Client: The target is a bacterial DUF2853 family protein: MSDLAEKLAKLKETAEGQLKECGVSNVDQELLESLVNRLRTMVDNKDATLVSGKDASELETVRRNFAEKKLGVTDKDKAMAAINKVAEKMSGIRMKSRPAFYYLVQQELS

The starting design is an antibody Fv: VH: QVQLVQSGAEVKKPGASVKVSCKAFGYTFTDYFMHWVRQAPGQGLEWVGWINPYNGKTNYAQKFQGRVTMTRDTSISTAYMELSRLRSDDTAVYYCARDSRLGTRLEIWGQGTMVTVSS VL: DIQMTQSPSSVSASVGDRVTIACRASESVYIVLNWYQQRPGKAPQLLIYAADSLESGVPSRFSGSGSGTDFTLTINSLQPEDFATYYCQQSYSNPLTFGGGTKLEIK

The two are predicted to dock like this:
């Protein structure tokens, strides 16, 4: 019932829709929930819930703060290749969901 | 000096087609979605659709499905909107507008192209 | 489709007045709500994005507020150049939709 819970539920719904659009037929709900919950303090900042697929500094932030810090992938070339592949998969999506983007990056690197 | 420059006014008869161009200056054309918005005389703004210039993907408002085609030529940084089977209620100023980098707002607008449809 | 309803459709005000314009969405757009100003004979210009963020170069007398379905544009100390039509626009989901506009006229 809380306003936060409603906002997170909508963020999750959006991310799941984008994952299915990108060919994920069986979305790992636990992973998606964890990625959505990373944004709970930022949910009112729409820009923080999105990723630009064309901004090199933002993609480097994804590499450093997610691929390296959270996933333990220290091979920069491998991580950036996965990130760029995800950006291409999502190229038809105007507002790329950060949870969906991160989900696909983790999928590429696992 | 980021700007969008549109083609000149058009006068068309019902049943014809019109193709409006929008040339981008001062930024990397393929990095931002391009939108088309129209405004009939004395009326409000109506979204027609967007194109992603990077890969050519589009999304159109339902009322224009089947009549509108949005394309681009990345070699000359130009977006196009073609509207077919014109009717008198298609008379409007047609604007191109560049999205923000994150896809959340229409930051830069062209000067508009008047399309008049009359018998 | 998300319908955007603006009120009032027109308002007469004097220079120096405070003017408030309302915008309501038929379903939640969270904070993905923009405001545009259109002067007569000109293209629209972005004023406010994300409900309350001023676009670069927009005077501080303009402010926005709201989230979910109810939004407000406020102009404090109205200036002669503010006589224009104002549109709200949700950018949350396709199709993007605009309010019907509010024409601000000098008294």

How does it sit?

Consultant: With each chain numbered sequentially, heavy Phe33, His35 and Trp50 and light Leu96 surround target Arg94, which forms a salt bridge with heavy Asp99. Heavy Leu102 lies against a target loop around Leu50, and the first light-chain loop meets target Lys46. All structures here are computed, and every outcome is a prediction from scoring a modeled interface, not a measurement.

Client: The first trial puts histidine in place of heavy Phe33, which touches target Arg94, and phenylalanine in place of heavy Tyr54, which touches target Lys54 and hydrogen-bonds to Glu88. What happens?

Consultant: A large predicted loss. No reliable pose emerges, and neither substitution can be singled out.

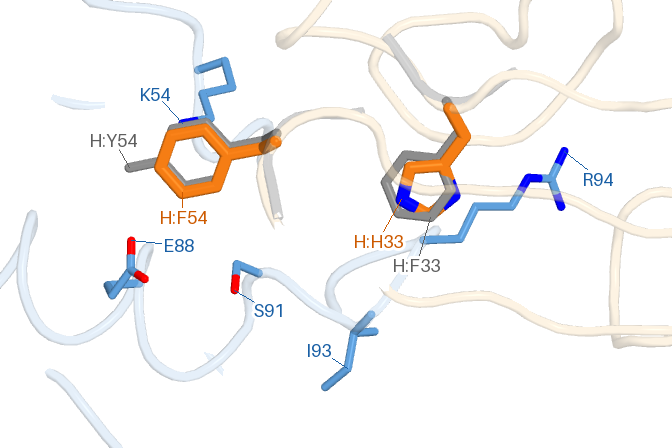
Heavy His33 and Phe54 laid onto the earlier pose near target Lys54, Glu88 and Arg94, with old side chains gray, new ones orange and target residues blue. The close-ups each come from a single predicted structure, whose polar contacts are dashed; the text goes by what most predictions agree on, which may be fewer bonds.

Client: What about tyrosine in place of heavy Phe33, with glycine in place of heavy Leu102, which contacts target Asp47, Leu50, Val51 and Ser52?

Consultant: Predicted affinity decreases sharply, and the pose is uncertain. Glycine presumably gives up leucine's packing, though either change could be responsible.

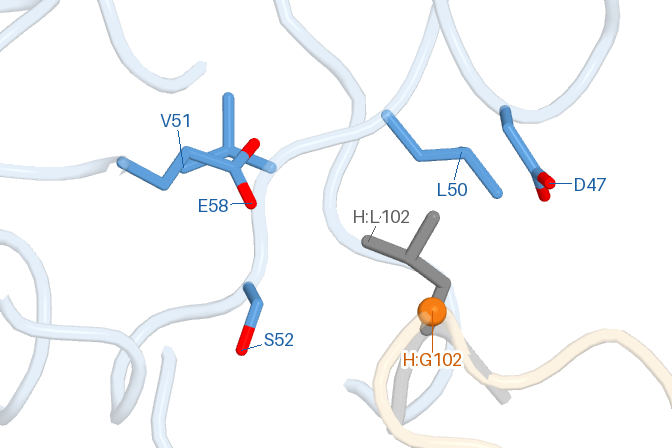
Glycine in place of heavy Leu102, near target Asp47, Leu50, Val51 and Ser52.

Client: And tyrosine in place of heavy Phe33, with glutamate in place of light Tyr30, which rests against target Lys7 and Lys10?

Consultant: Essentially level, so the start remains the running best. Heavy Tyr33 still touches target Arg94 and hydrogen-bonds to the backbone of target Ser91 and Ile93, while light Glu30 pairs with target Lys46. Contacts lost elsewhere, including light-chain ones to Arg94, may offset these.

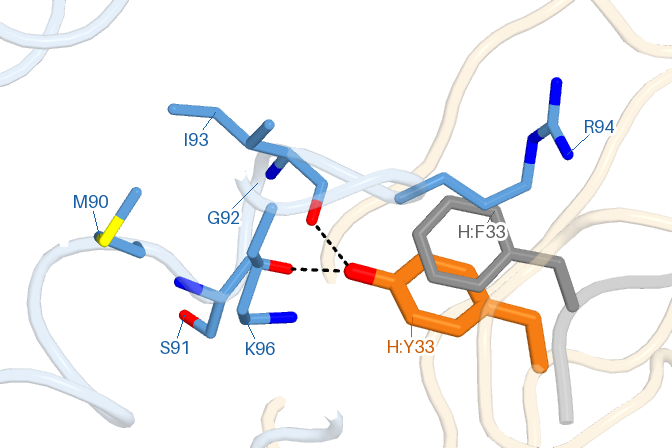
Tyrosine in place of heavy Phe33, near target Ser91, Ile93 and Arg94.

Client: What does tyrosine in place of heavy Phe33 do alone?

Consultant: It is far inferior by the score, with no dependable pose. The added hydroxyl may be hard to accommodate. Light Glu30 apparently compensates in the previous trial, though the contacts don't establish how.

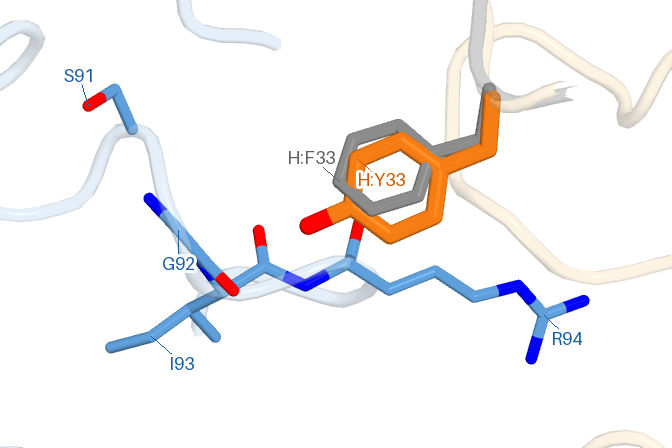
Heavy Tyr33 laid onto the earlier pose near target Gly92 and Arg94.

Client: Glutamine in place of heavy Trp50, another neighbor of target Arg94?

Consultant: That is expected to reduce affinity greatly. The pose is unresolved, but glutamine probably cannot replace the broad aromatic face against the arginine.

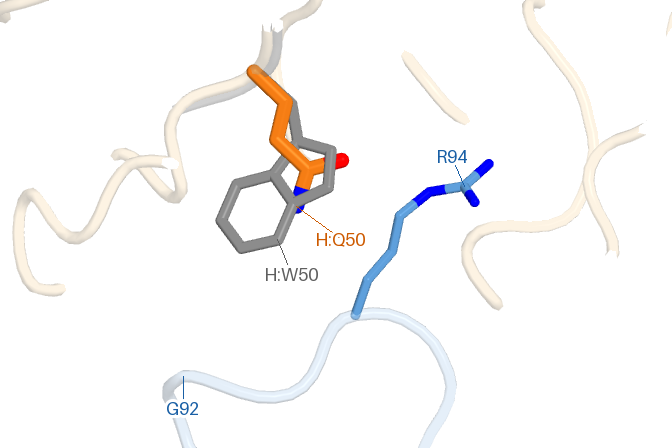
Heavy Gln50 laid onto the earlier pose near target Gly92 and Arg94.

Client: Arginine in place of heavy Phe33?

Consultant: A large predicted loss, again without a trustworthy pose. A positive charge beside target Arg94 plausibly repels it.

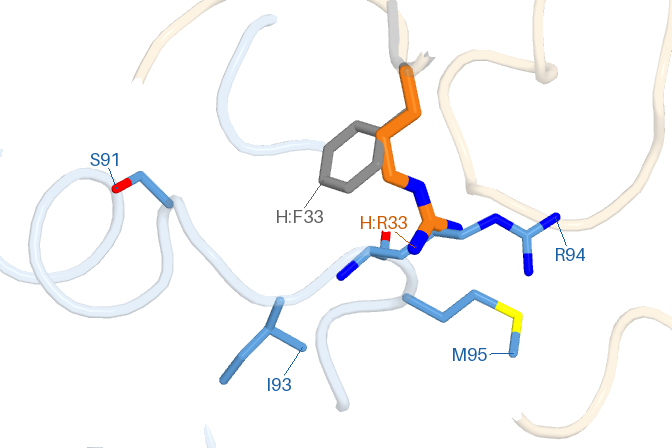
Heavy Arg33 laid onto the earlier pose near target Ile93 and Arg94.

Client: Heavy Gly103 and light Ser91 both hydrogen-bond to target Arg94 through their backbones, the serine through its side chain too. What about aspartate in place of the glycine and glutamate in place of the serine?

Consultant: Predicted affinity decreases steeply, and no pose is convincing. Acids complement arginine in principle, but these larger side chains may crowd its site.

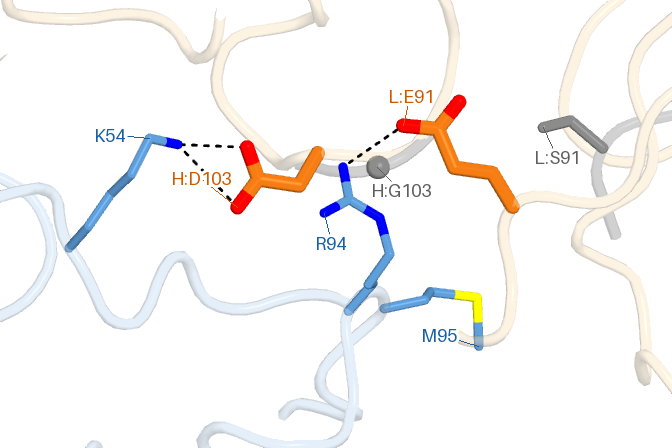
Substituted heavy Asp103 and light Glu91, near target Arg94 and Met95.

Client: Arginine in place of heavy Phe33, now with leucine in place of light Ile31, which touches target Asp44 and Lys46?

Consultant: Far inferior by the score, with no reliable placement. Heavy Arg33 does that alone, so this says little about the leucine.

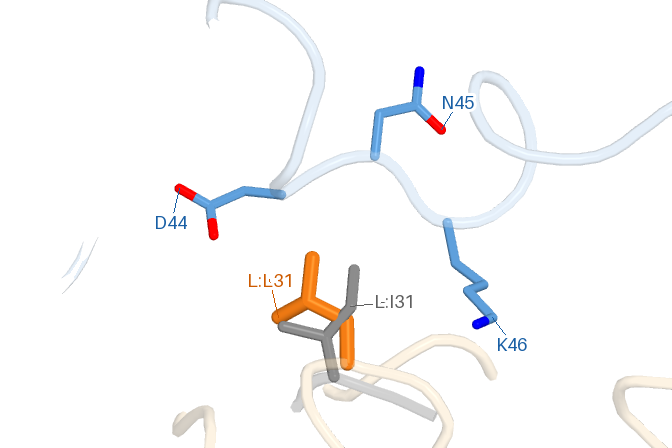
Light Leu31 laid onto the earlier pose near target Asp44 and Lys46.

Client: How about glutamate in place of heavy Asp31, which grazes target Lys54, and histidine in place of heavy Arg101, which contacts target Asp55?

Consultant: Predicted affinity hardly moves, and neither is kept. The longer glutamate reaches target Lys54, histidine meets target Ser52, and heavy Lys57 leaves target Gly92, seemingly an even trade.

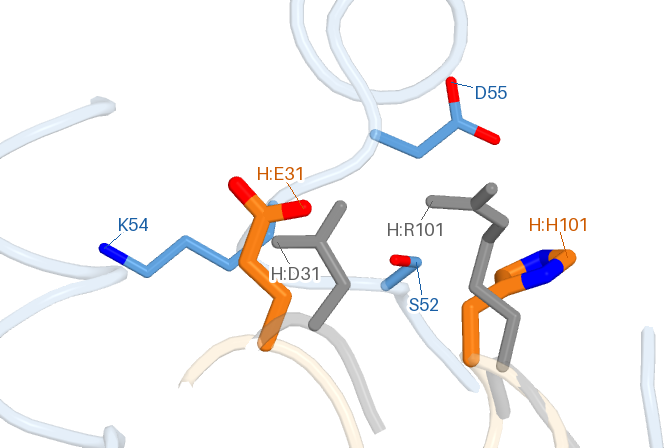
Substituted heavy Glu31 and His101, near target Ser52, Lys54 and Asp55.

Client: Valine in place of light Tyr30, by target Lys7 and Lys10, and tyrosine in place of light Val32, which touches target Lys46?

Consultant: A large predicted gain, making this the running best. Light Val30 still touches target Lys10, while light Tyr32 hydrogen-bonds to target Thr49 and lies against Met95. Light Ala50 and Ser53 pick up target Lys46. The ring probably fills space valine cannot reach, but the credit belongs to the pair.

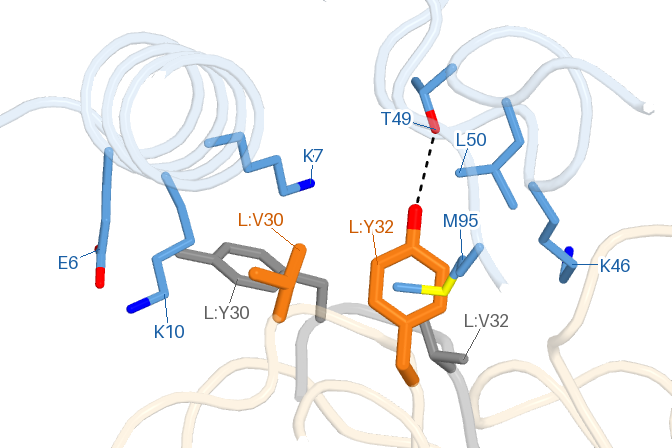
Substituted light Val30 and Tyr32, near target Lys10, Lys46, Thr49 and Met95.

Client: Valine in place of heavy Asn55, which hydrogen-bonds to target Ser91?

Consultant: It is expected to enhance affinity and is carried forward. Valine nestles against that serine instead. Perhaps the hydrogen bond barely repays the cost of stripping water from asparagine.

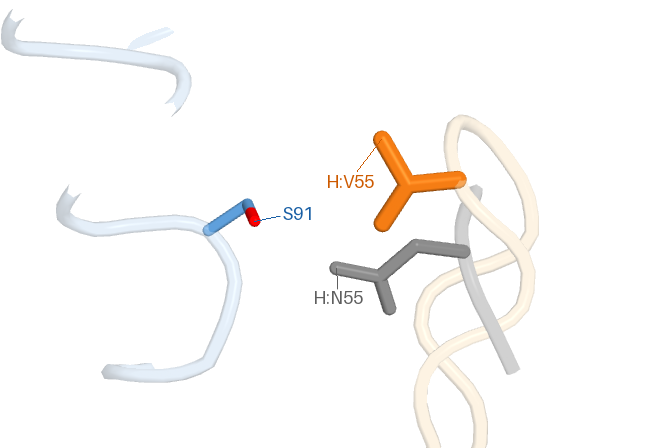
Valine in place of heavy Asn55, beside target Ser91.

Client: What about glutamates in place of light Ser91 and Leu96, which meet target Arg94 through a backbone hydrogen bond and packing, respectively?

Consultant: A large predicted loss against the running best, although both form salt bridges with Arg94. Burying neighboring acids may cost more than the bridges return. Light Tyr32 also loses target Met95, and light Asp52 its salt bridge with target Lys46.

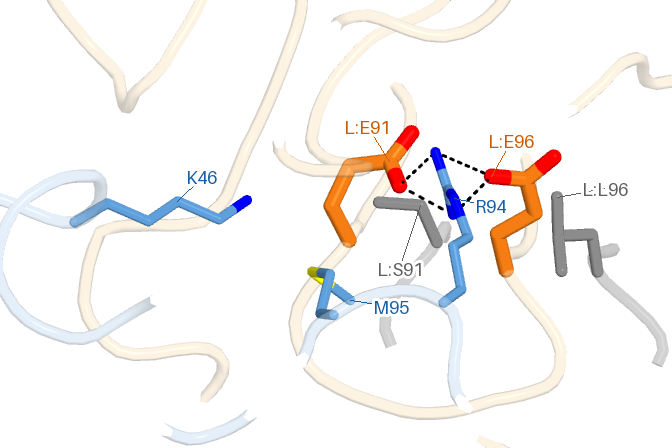
Substituted light Glu91 and Glu96, near target Lys46, Arg94 and Met95.

Client: Glycine in place of light Asn94, which only brushes target Arg94?

Consultant: No appreciable change by the score, so asparagine stays. Glycine makes no lasting contact, but there is apparently little to lose.

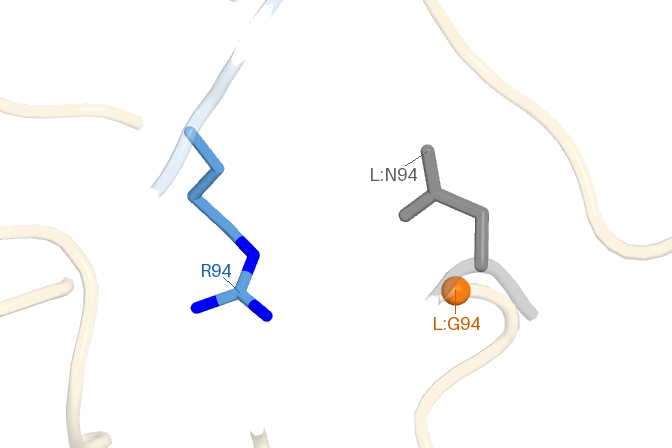
Glycine in place of light Asn94, near target Arg94.

Client: Isoleucine in place of heavy Thr104, which touches target Met95, and tryptophan in place of light Tyr32, now against target Leu50 and Met95?

Consultant: Predicted affinity decreases. Both still touch Met95, isoleucine adds Leu50, and tryptophan hydrogen-bonds to target Thr14. However, heavy Lys57 and Arg101 lose hydrogen bonds, suggesting that the added bulk shifts the fit.

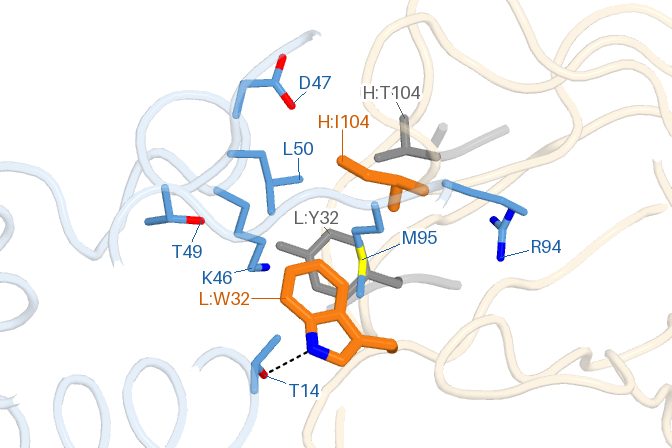
Substituted heavy Ile104 and light Trp32, near target Thr14, Leu50 and Met95.

Client: And alanine in place of light Tyr32, with aspartate in place of heavy Asn52, which hydrogen-bonds to the backbone of target Ser91?

Consultant: The pair is inferior by the score. Aspartate bonds to the backbone of target Gly92, while alanine makes no steady contact. Losing the ring's packing is a plausible cause, though it isn't isolated.

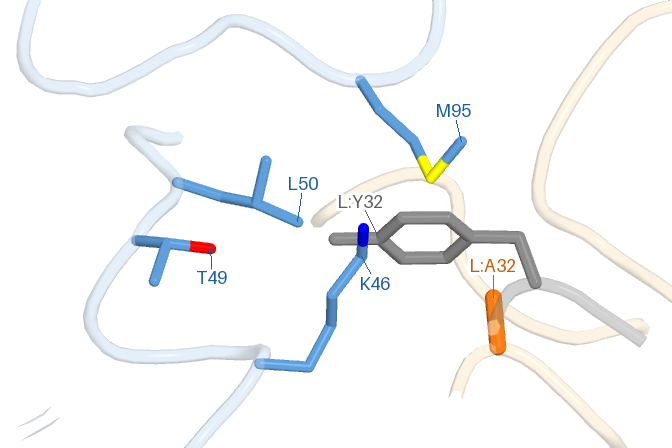
Alanine in place of light Tyr32, near target Thr49, Leu50 and Met95.

Client: Isoleucine in place of heavy Tyr54, which leans on target Lys54, and valine in place of light Ile31, on target Lys46?

Consultant: Together they are expected to reduce affinity. Valine keeps its contact but isoleucine holds none, so the missing aromatic reach may matter more.

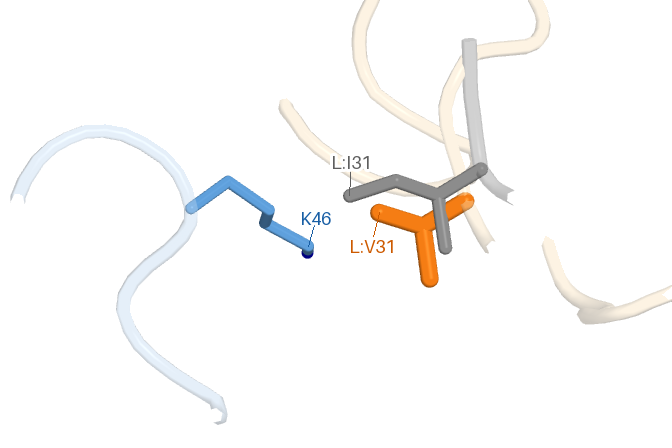
Valine in place of light Ile31, beside target Lys46.

Client: What about alanine in place of heavy Asn52, with its bond to target Ser91, and histidine in place of light Pro95, which has no stable target contact?

Consultant: Predicted affinity increases, and both join the running best. Alanine only skims target Ser91 and Gly92, and histidine makes no steady contact. Heavy Phe33 gains target Gly92, heavy Tyr54 packs against target Glu88, and heavy Lys57 pairs with target Glu21, although losses include heavy Asp99's bridge to target Arg94. The interface seems to resettle, and either substitution could be the cause.

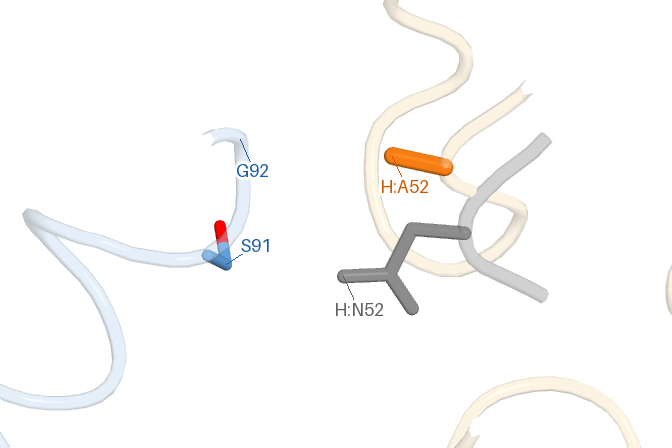
Alanine in place of heavy Asn52, near target Ser91 and Gly92.

Client: Aspartate in place of light Asn94, which now hydrogen-bonds to target Arg94?

Consultant: Effectively a tie by the score, so it isn't kept. A salt bridge to Arg94 forms, perhaps offset by lost light-chain packing against target Leu50 and Lys46.

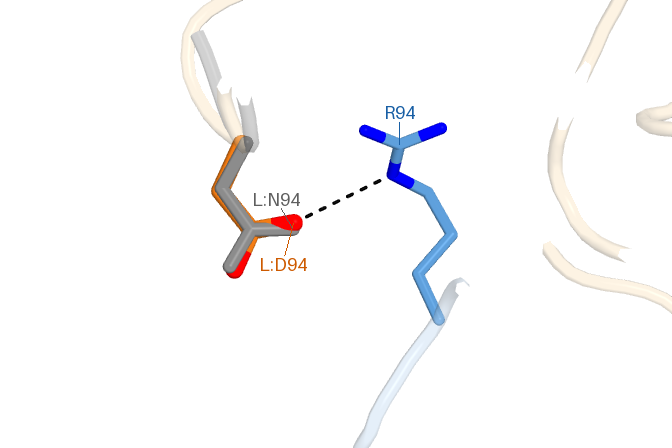
Aspartate in place of light Asn94, beside target Arg94.

Client: Which design is best overall?

Consultant: The one carrying heavy Ala52 and Val55 with light Val30, Tyr32 and His95, a large predicted gain over the start with a confidently modeled interface: VH: QVQLVQSGAEVKKPGASVKVSCKAFGYTFTDYFMHWVRQAPGQGLEWVGWIAPYVGKTNYAQKFQGRVTMTRDTSISTAYMELSRLRSDDTAVYYCARDSRLGTRLEIWGQGTMVTVSS VL: DIQMTQSPSSVSASVGDRVTIACRASESVVIYLNWYQQRPGKAPQLLIYAADSLESGVPSRFSGSGSGTDFTLTINSLQPEDFATYYCQQSYSNHLTFGGGTKLEIK

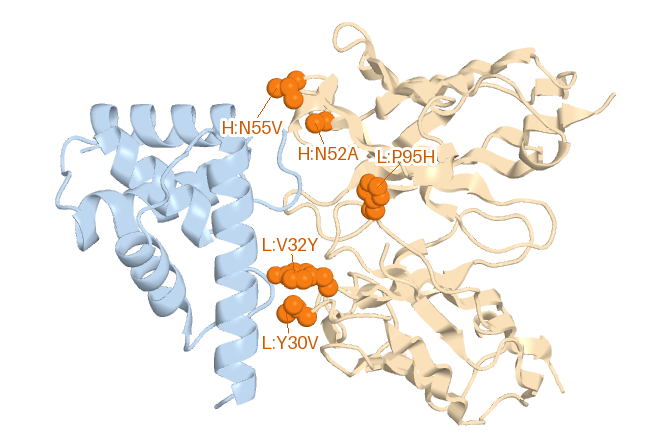
The final complex, target pale blue and binder pale orange, with side chains that differ from the start as orange spheres.

Client: So what does this target want from a binder?

Consultant: The predictions favor holding target Arg94 with aromatic rings at heavy 33 and 50, and with backbone hydrogen bonds from small residues, heavy Gly103 and light Ser91. They favor covering target Leu50 and Met95 with heavy Leu102, heavy Thr104 and light Tyr32, and keeping heavy Tyr54 by target Glu88, though that evidence comes from paired substitutions. Near target Ser91, they prefer nonpolar valine at heavy 55 and accommodate a small residue at heavy 52.

They disfavor a positive charge at heavy 33, losing the ring at heavy 50 and, tentatively, enlarging or shrinking light Tyr32. Nor do they reward simply matching target Arg94's charge: an acid at light 94 makes little difference, and paired acids around the arginine bring large predicted losses.